User: The target is a DUF4139 domain-containing protein from Intestinimonas: MDHCAFCLHRPEPLLCRWEGDLRLEAADGPRRLLGVFSPQGESLLHFVELGGETRTWPDGDGLTRAVTVYNRSSLPMDWVGVEPSEAIQPGSLRIEGQLAEAPELPGLAAGGQALLTWHESAGTAPQTIGLRYRYTFAGEIREDACPI

The starting minibinder is: SPDREVKIFESGDTVFEVIFDKKEKTLTVIRRDKKTGEEKAFTFYGVNSAIVGQYDDNVVVQVLN

The predicted pose of the binder on its target:
């Protein structure tokens, strides 16, 4: 099996020479490979992978939900949003401990993480939490999504 | 072949040929120097879809499994 494990490791910026074959293998979540091929012979390989974990515990008449977002990519995110947001009790959302109006990050560094917490009333919790994210690569804005 | 999609990009004396083989699920980028004929290739395996474009002098690919 011929693949470049070093080029796919977290969350360092990558500069790979033109090294031949690389294999996308099954992983716990979706992963994107980004390649830049230049006339001068250098090739850069980046990857995009967002993840997270969710915890809940009882809290009064409902529950508190904590979502940790991880940017496991070799690139920063320009924006990350947590969905769905309708279960969030107004006034209860905190991002890194500070009150926030929306479950969004205005950026997230490569290898970075952030904690979001909020209260949900009984019977309103969503079944699946997902991420939407935006990044810039080769001068273009790209958006994608993944569940957590 | 209906199972292959080929795109060609040029930048000066360099030609890039990008081949997406849908049956084999591979995307190959071949860089060729027009003057010397030298070629180098890079192959992605396990590819279900890809976005390929040219930006400035570079070929940029995004490969999805």
């Amino acid at each position: 099996m011929d693949h470049c494990a070093f080029c796919l490791h977290r969350p360092e910026p990558l500069l790979c020479r033109w090294e031949g074959d690389l294999r996308l293998e099954a992983a716990d979540g979706p992963r994107r490979l980004l390649g830049v091929f230049s006339p001068q012979g250098e090739s850069l390989l980046h990857f995009v992978e967002l993840g997270g974990e969710t915890r809940t515990w009882p809290d009064g008449d409902g529950l508190t939900r904590a979502v940790t977002v991880y940017n496991r990519s070799s690139l920063p995110m320009d924006w990350v949003g947590v969905e769905p947001s309708e279960a969030i009790q107004p006034g209860s959302l905190r991002i890194e401990g500070q009150l926030a109006e929306a479950p969004e990050l205005p950026g997230l560094a490569a290898g970075g993480q952030a904690l979001l917490t909020w209260h949900e009333s009984a019977g309103t919790a969503p079944q699946t939490i997902g991420l939407r994210y935006r990044y810039t690569f080769a001068g273009e804005i790209r958006e994608d999504a993944c569940p957590i | 072949s209906p199972d292959r999609e080929v795109k060609i990009f040029e930048s000066g004396d360099t030609v890039f040929e990008v081949i997406f083989d849908k049956k084999e699920k591979t995307l190959t980028v071949i860089r060729r120097d027009k003057k010397t004929g030298e070629e180098k290739a890079f192959t992605f395996y396990g590819v279900n879809s890809a976005i390929v474009g040219q930006y400035d002098d570079n070929v940029v690919v995004q490969v999805l499994n």

How does it sit?

Reply: Binder Val59, Val61 and Val63 pair backbone to backbone with target Phe37, Gly35 and Leu33. Binder Phe16, Val29, Phe42 and Phe44 gather around target Phe37. All structures and outcomes here are predictions, with no binding measurements behind them.

User: Call the best design so far the template. What about changing its valine 29 to isoleucine?

Reply: Val29 touches target Trp18 and Phe37. The variant is predicted to bind worse. It has no reliable placement; perhaps the extra methyl crowds those rings.

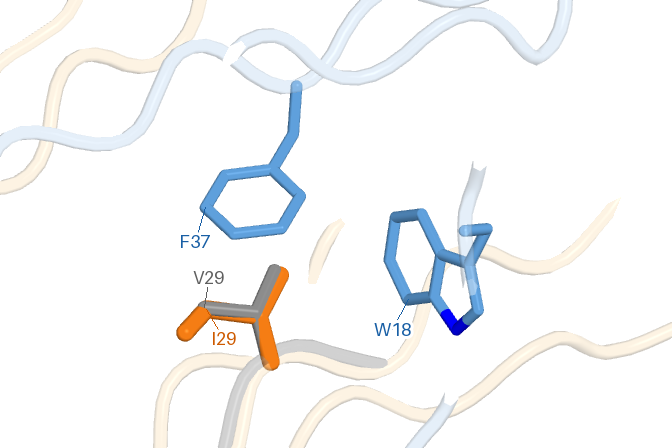
Valine 29 (gray) to isoleucine (orange), beside target Trp18 and Phe37 (blue). Only one of the repeated predictions is pictured each time, with dashes for its possible hydrogen bonds; the text counts only contacts that most of the models share.

User: Arginine 31 to serine?

Reply: Arg31 lies against target Trp18 and Pro39 and hydrogen-bonds to Gly41's backbone. The change is predicted to be damaging. Its pose is uncertain, but serine probably cannot reach as far.

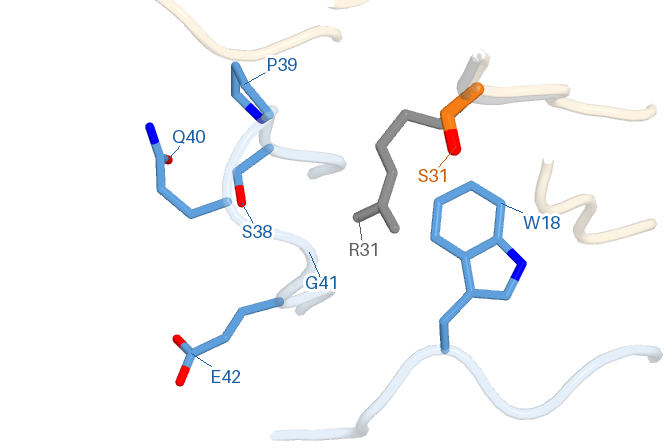
Arginine 31 to serine, near target Trp18, Pro39 and Gly41.

User: Valine 63 to isoleucine?

Reply: Val63 pairs with target Leu33. This variant is inferior by the score, with no dependable pose. A backbone contact alone doesn't explain why.

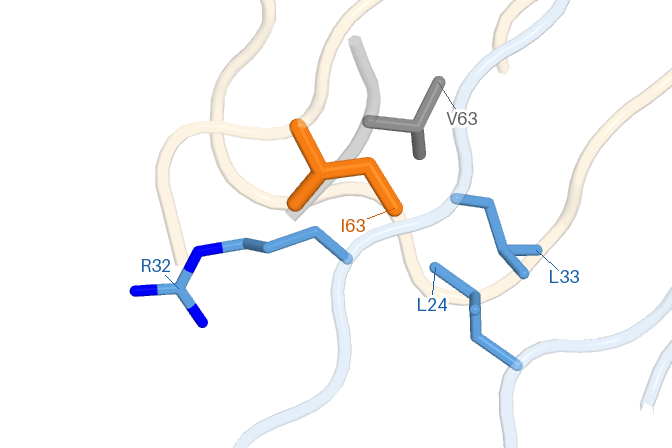
Valine 63 to isoleucine, near target Leu24 and Leu33.

User: Valine 29 to serine?

Reply: Val29 rests on target Trp18 and Phe37. Serine is predicted to bind worse. Its contacts are uncertain, but a small polar group probably covers aromatic rings poorly.

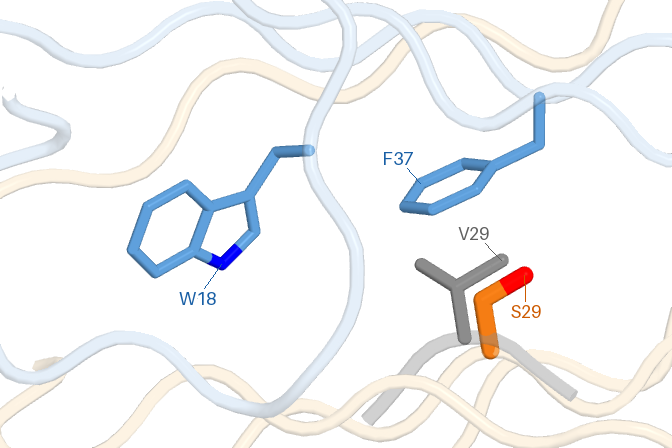
Valine 29 to serine, beside target Trp18 and Phe37.

User: Phenylalanine 42 to tyrosine?

Reply: Phe42 contacts target Leu22 and Phe37. Tyrosine is predicted to be damaging. No clear pose emerges; the added hydroxyl may not fit.

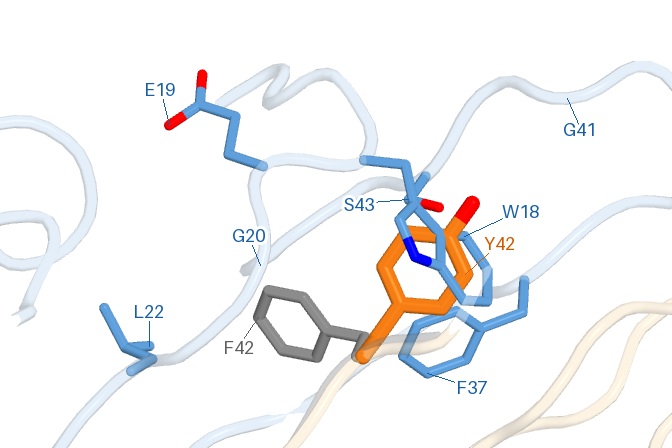
Phenylalanine 42 to tyrosine, near target Leu22 and Phe37.

User: Phenylalanine 42 to aspartate?

Reply: This removes the ring from target Leu22 and Phe37. The variant is predicted to bind better and becomes the template. The binder shifts: its Asp42 meets target Phe37 and His46, its Phe44 reaches target Ser73 and Ser74, and its Tyr45 pairs with target Arg72. The gain may reflect this repositioning more than the charge.

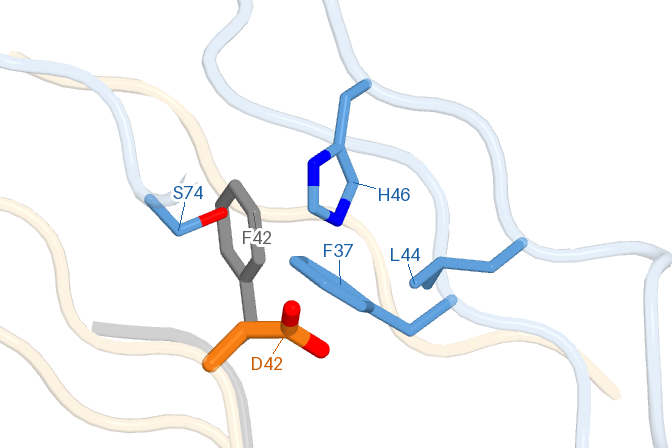
Phenylalanine 42 to aspartate, near target Phe37 and His46.

User: Phenylalanine 16 to valine, with valine 59 to isoleucine?

Reply: Phe16 covers target Phe37, Ser38 and Pro39, while Val59 pairs with target Phe37. The variant is far inferior by the score and cannot be placed reliably. Losing the broad ring may matter, though neither change is isolated.

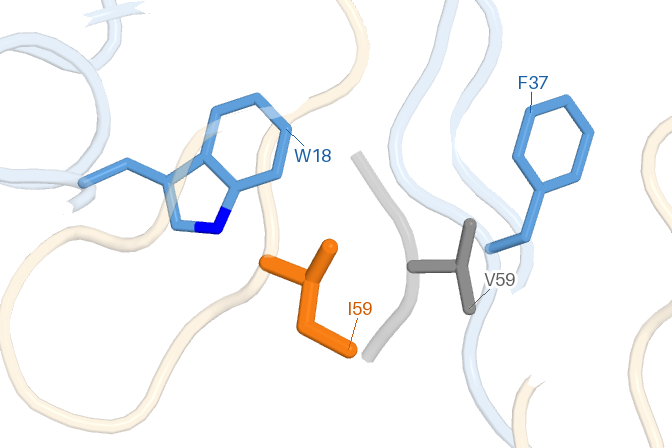
Valine 59 to isoleucine, near target Trp18 and Phe37.

User: Aspartate 57 to valine, asparagine 58 to glycine and valine 61 to leucine?

Reply: Asp57 touches target Pro39, Asn58 target Val36, and Val61 target Leu34, Gly35 and Phe37. Together the changes are predicted to be very damaging. The pose is unresolved; glycine and leucine might loosen the pairing strand.

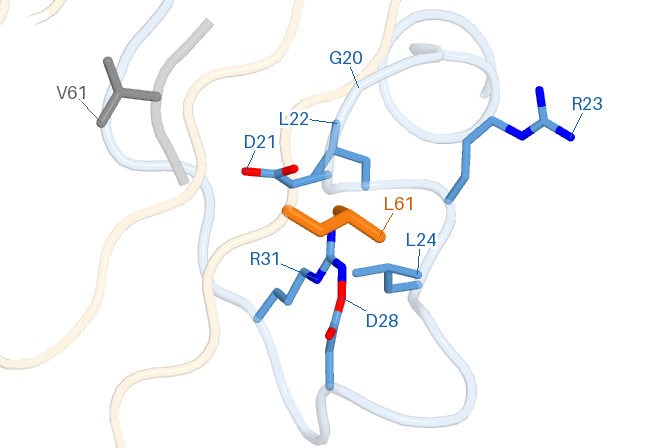
Valine 61 to leucine, with target Leu22, Arg23 and Leu24.

User: Phenylalanine 16 to isoleucine, phenylalanine 44 to threonine and tyrosine 55 to leucine?

Reply: Both phenylalanines contact target Phe37 and its surroundings, while Tyr55 grazes target Leu14. This variant is predicted to bind far worse. It lacks a trustworthy pose, possibly because too much aromatic packing disappears at once.

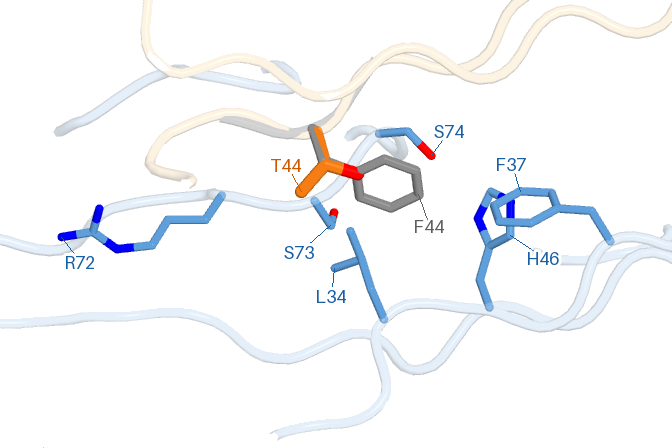
Phenylalanine 44 to threonine, near target Leu34, Phe37 and His46.

User: Aspartate 42 to glutamate, with asparagine 58 to aspartate?

Reply: Asp42 meets target Phe37 and His46, and Asn58 meets target Val36. By the score, the pair is far inferior. Placement is uncertain; either the longer side chain or the added charge could be responsible.

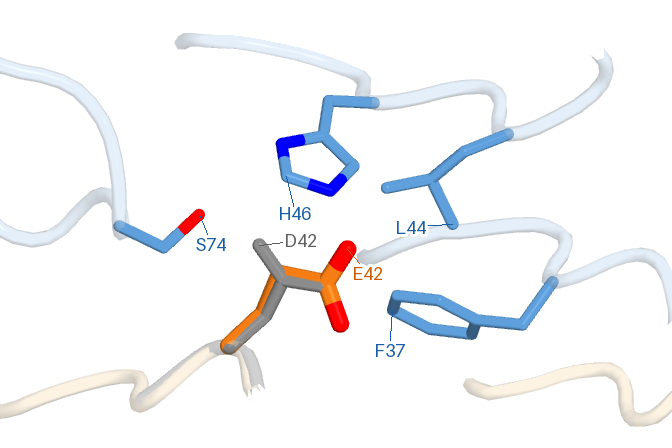
Aspartate 42 to glutamate, near target Phe37 and His46.

User: Glutamine 54 to glutamate, tyrosine 55 to aspartate and valine 59 to isoleucine?

Reply: Gln54 has no consistent partner, Tyr55 brushes target Leu14, and Val59 pairs with target Phe37. The combination is predicted to bind much worse. No reliable pose results, and these contacts don't reveal the cause.

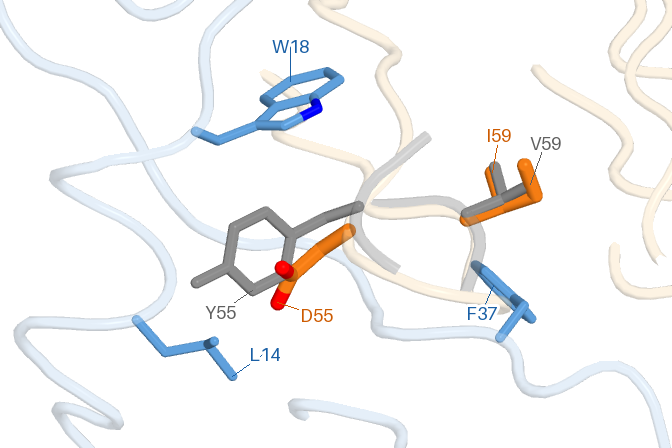
Valine 59 to isoleucine and tyrosine 55 to aspartate, with target Leu14, Trp18 and Phe37.

User: Tyrosine 45 to aspartate?

Reply: Tyr45 pairs with target Arg72 and lies against it, Ala110 and Gly111. The change is predicted to be severely damaging. New contacts are unclear, but aspartate probably cannot replace the ring's surface.

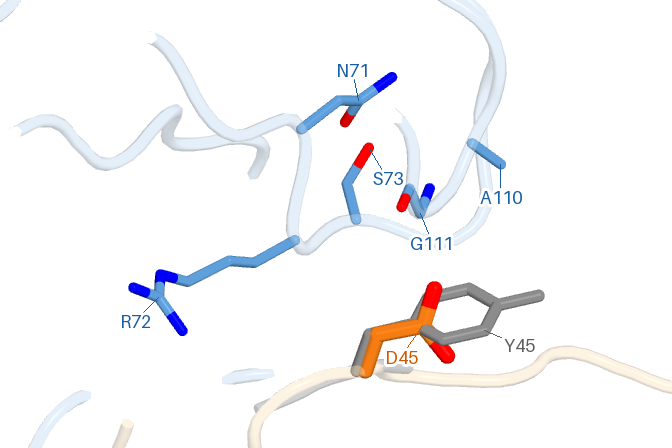
Tyrosine 45 to aspartate, near target Arg72, Ala110 and Gly111.

User: Aspartate 42 to leucine?

Reply: Asp42 sits against target Phe37 and His46. Leucine is predicted to be advantageous and enters the template. The binder adopts a different pose, with Leu42 against target Trp18, Leu22 and Phe37. Leucine plausibly suits this oily patch without the bulk of an aromatic ring.

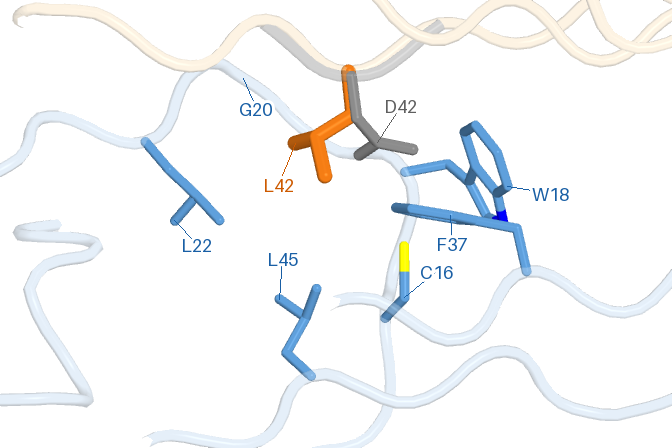
Aspartate 42 to leucine, among target Trp18, Leu22 and Phe37.

User: Tyrosine 45 to aspartate on this template?

Reply: Tyr45 now hydrogen-bonds to target Asp21, leans on Arg23, and pairs with the backbone of Leu22 and Leu24. The variant is predicted to bind far worse. The binder shifts, leaving Asp45 on target Pro76 and losing contacts with target Trp18, Leu22 and Ala138. Repulsion from target Asp21 may contribute.

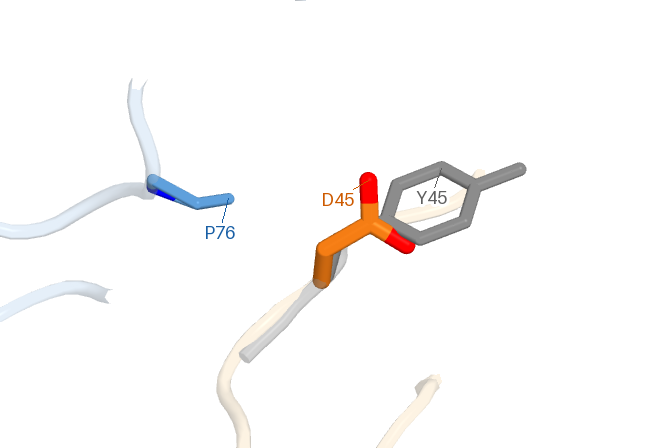
Tyrosine 45 to aspartate, with target Pro76.

User: Leucine 64 to tyrosine, with asparagine 65 to glutamine?

Reply: Leu64 touches target Arg32; Asn65 touches target Leu24 and hydrogen-bonds to Glu25's backbone. This variant is superior by the score and becomes the template. Both new residues keep those partners, while binder Arg31 gains target Pro39 and binder Asn58 loses target Ser38. Tyrosine may suit the arginine's flat charged group, but the contacts don't settle the cause.

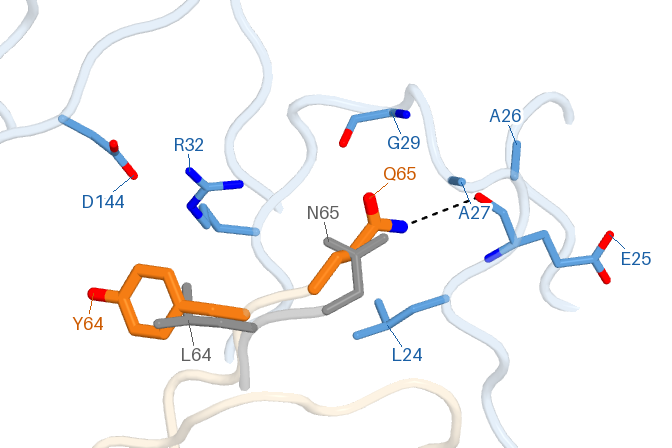
Leucine 64 to tyrosine and asparagine 65 to glutamine, near target Leu24, Glu25 and Arg32.

User: Tyrosine 45 to proline, with glutamine 62 to glutamate?

Reply: Tyr45 engages target Asp21 through Leu24; Gln62 touches target Leu34 and hydrogen-bonds to Tyr135 and Arg142. The pair is predicted to be highly damaging. Glu62 forms salt bridges with target Arg32 and Arg142, but Pro45 only touches target Leu24. Proline lacks a backbone NH, and the lost pairing may outweigh the bridges.

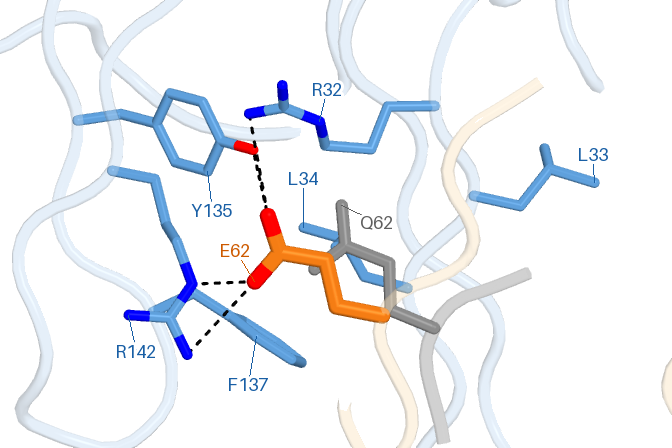
Glutamine 62 to glutamate, near target Arg32, Tyr135 and Arg142.

User: And tyrosine 45 to aspartate on the current template?

Reply: Tyr45 holds that same target stretch, Asp21 through Leu24. The variant is far inferior by the score. Asp45 forms a salt bridge with target Arg23 and still pairs with Leu24, but loses the bonds to Asp21 and Leu22. A charge pair apparently cannot replace tyrosine's broader fit.

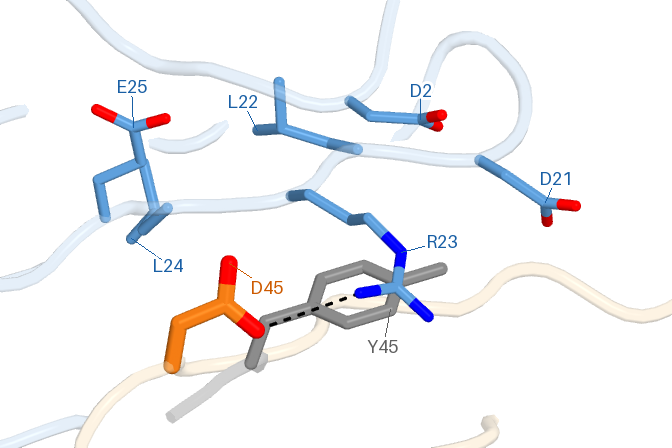
Tyrosine 45 to aspartate, near target Asp21, Arg23 and Leu24.

User: Phenylalanine 44 to isoleucine, valine 59 to threonine and valine 61 to isoleucine?

Reply: Phe44 contacts target Leu22, Leu33, Phe37 and Leu45; the valines pair with target Phe37 and Gly35. The variant is predicted to bind better, and all three changes are kept. Ile44 meets target Leu22, Leu24 and Leu33, both pairings persist, and Ile61 adds packing against target Gly35. These beta-branched residues favor strands and may fit more snugly, though none can be credited alone.

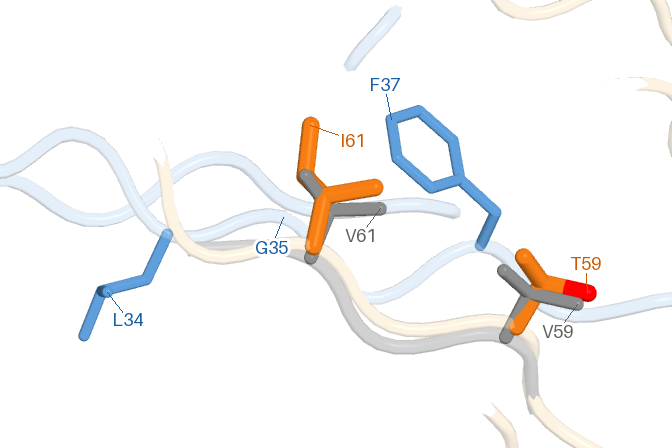
Valine 61 to isoleucine and valine 59 to threonine, beside target Gly35 and Phe37.

User: Which design is best overall?

Reply: It carries Leu42, Ile44, Thr59, Ile61, Tyr64 and Gln65, has a confidently modelled interface, and is predicted to bind far better than the start: SPDREVKIFESGDTVFEVIFDKKEKTLTVIRRDKKTGEEKALTIYGVNSAIVGQYDDNTVIQVYQ

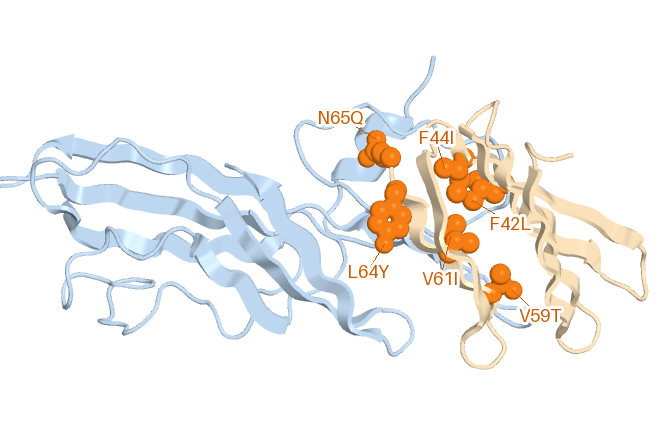
The final complex, with the target pale blue, the binder pale orange and side chains that differ from the start as orange spheres.

User: What does this target want from a binder?

Reply: The predictions favor backbone pairing on two fronts: binder residues 59, 61 and 63, all beta-branched, along target Leu33 to Phe37, and binder Thr43 and Tyr45 along target Leu22 to Leu24. They also favor hydrophobic cover for target Trp18, Leu22, Leu33 and Phe37, supplied by binder Phe16, Val29, Leu42 and Ile44. Around that core, binder Arg31, Tyr45, Gln62 and Gln65 offer long side chains that both pack and hydrogen-bond.

On the binder, the predictions argue against isoleucine or serine at 29, serine at 31, tyrosine at 42 and isoleucine at 63. They most consistently disfavor trading Tyr45 for aspartate, even when a salt bridge results.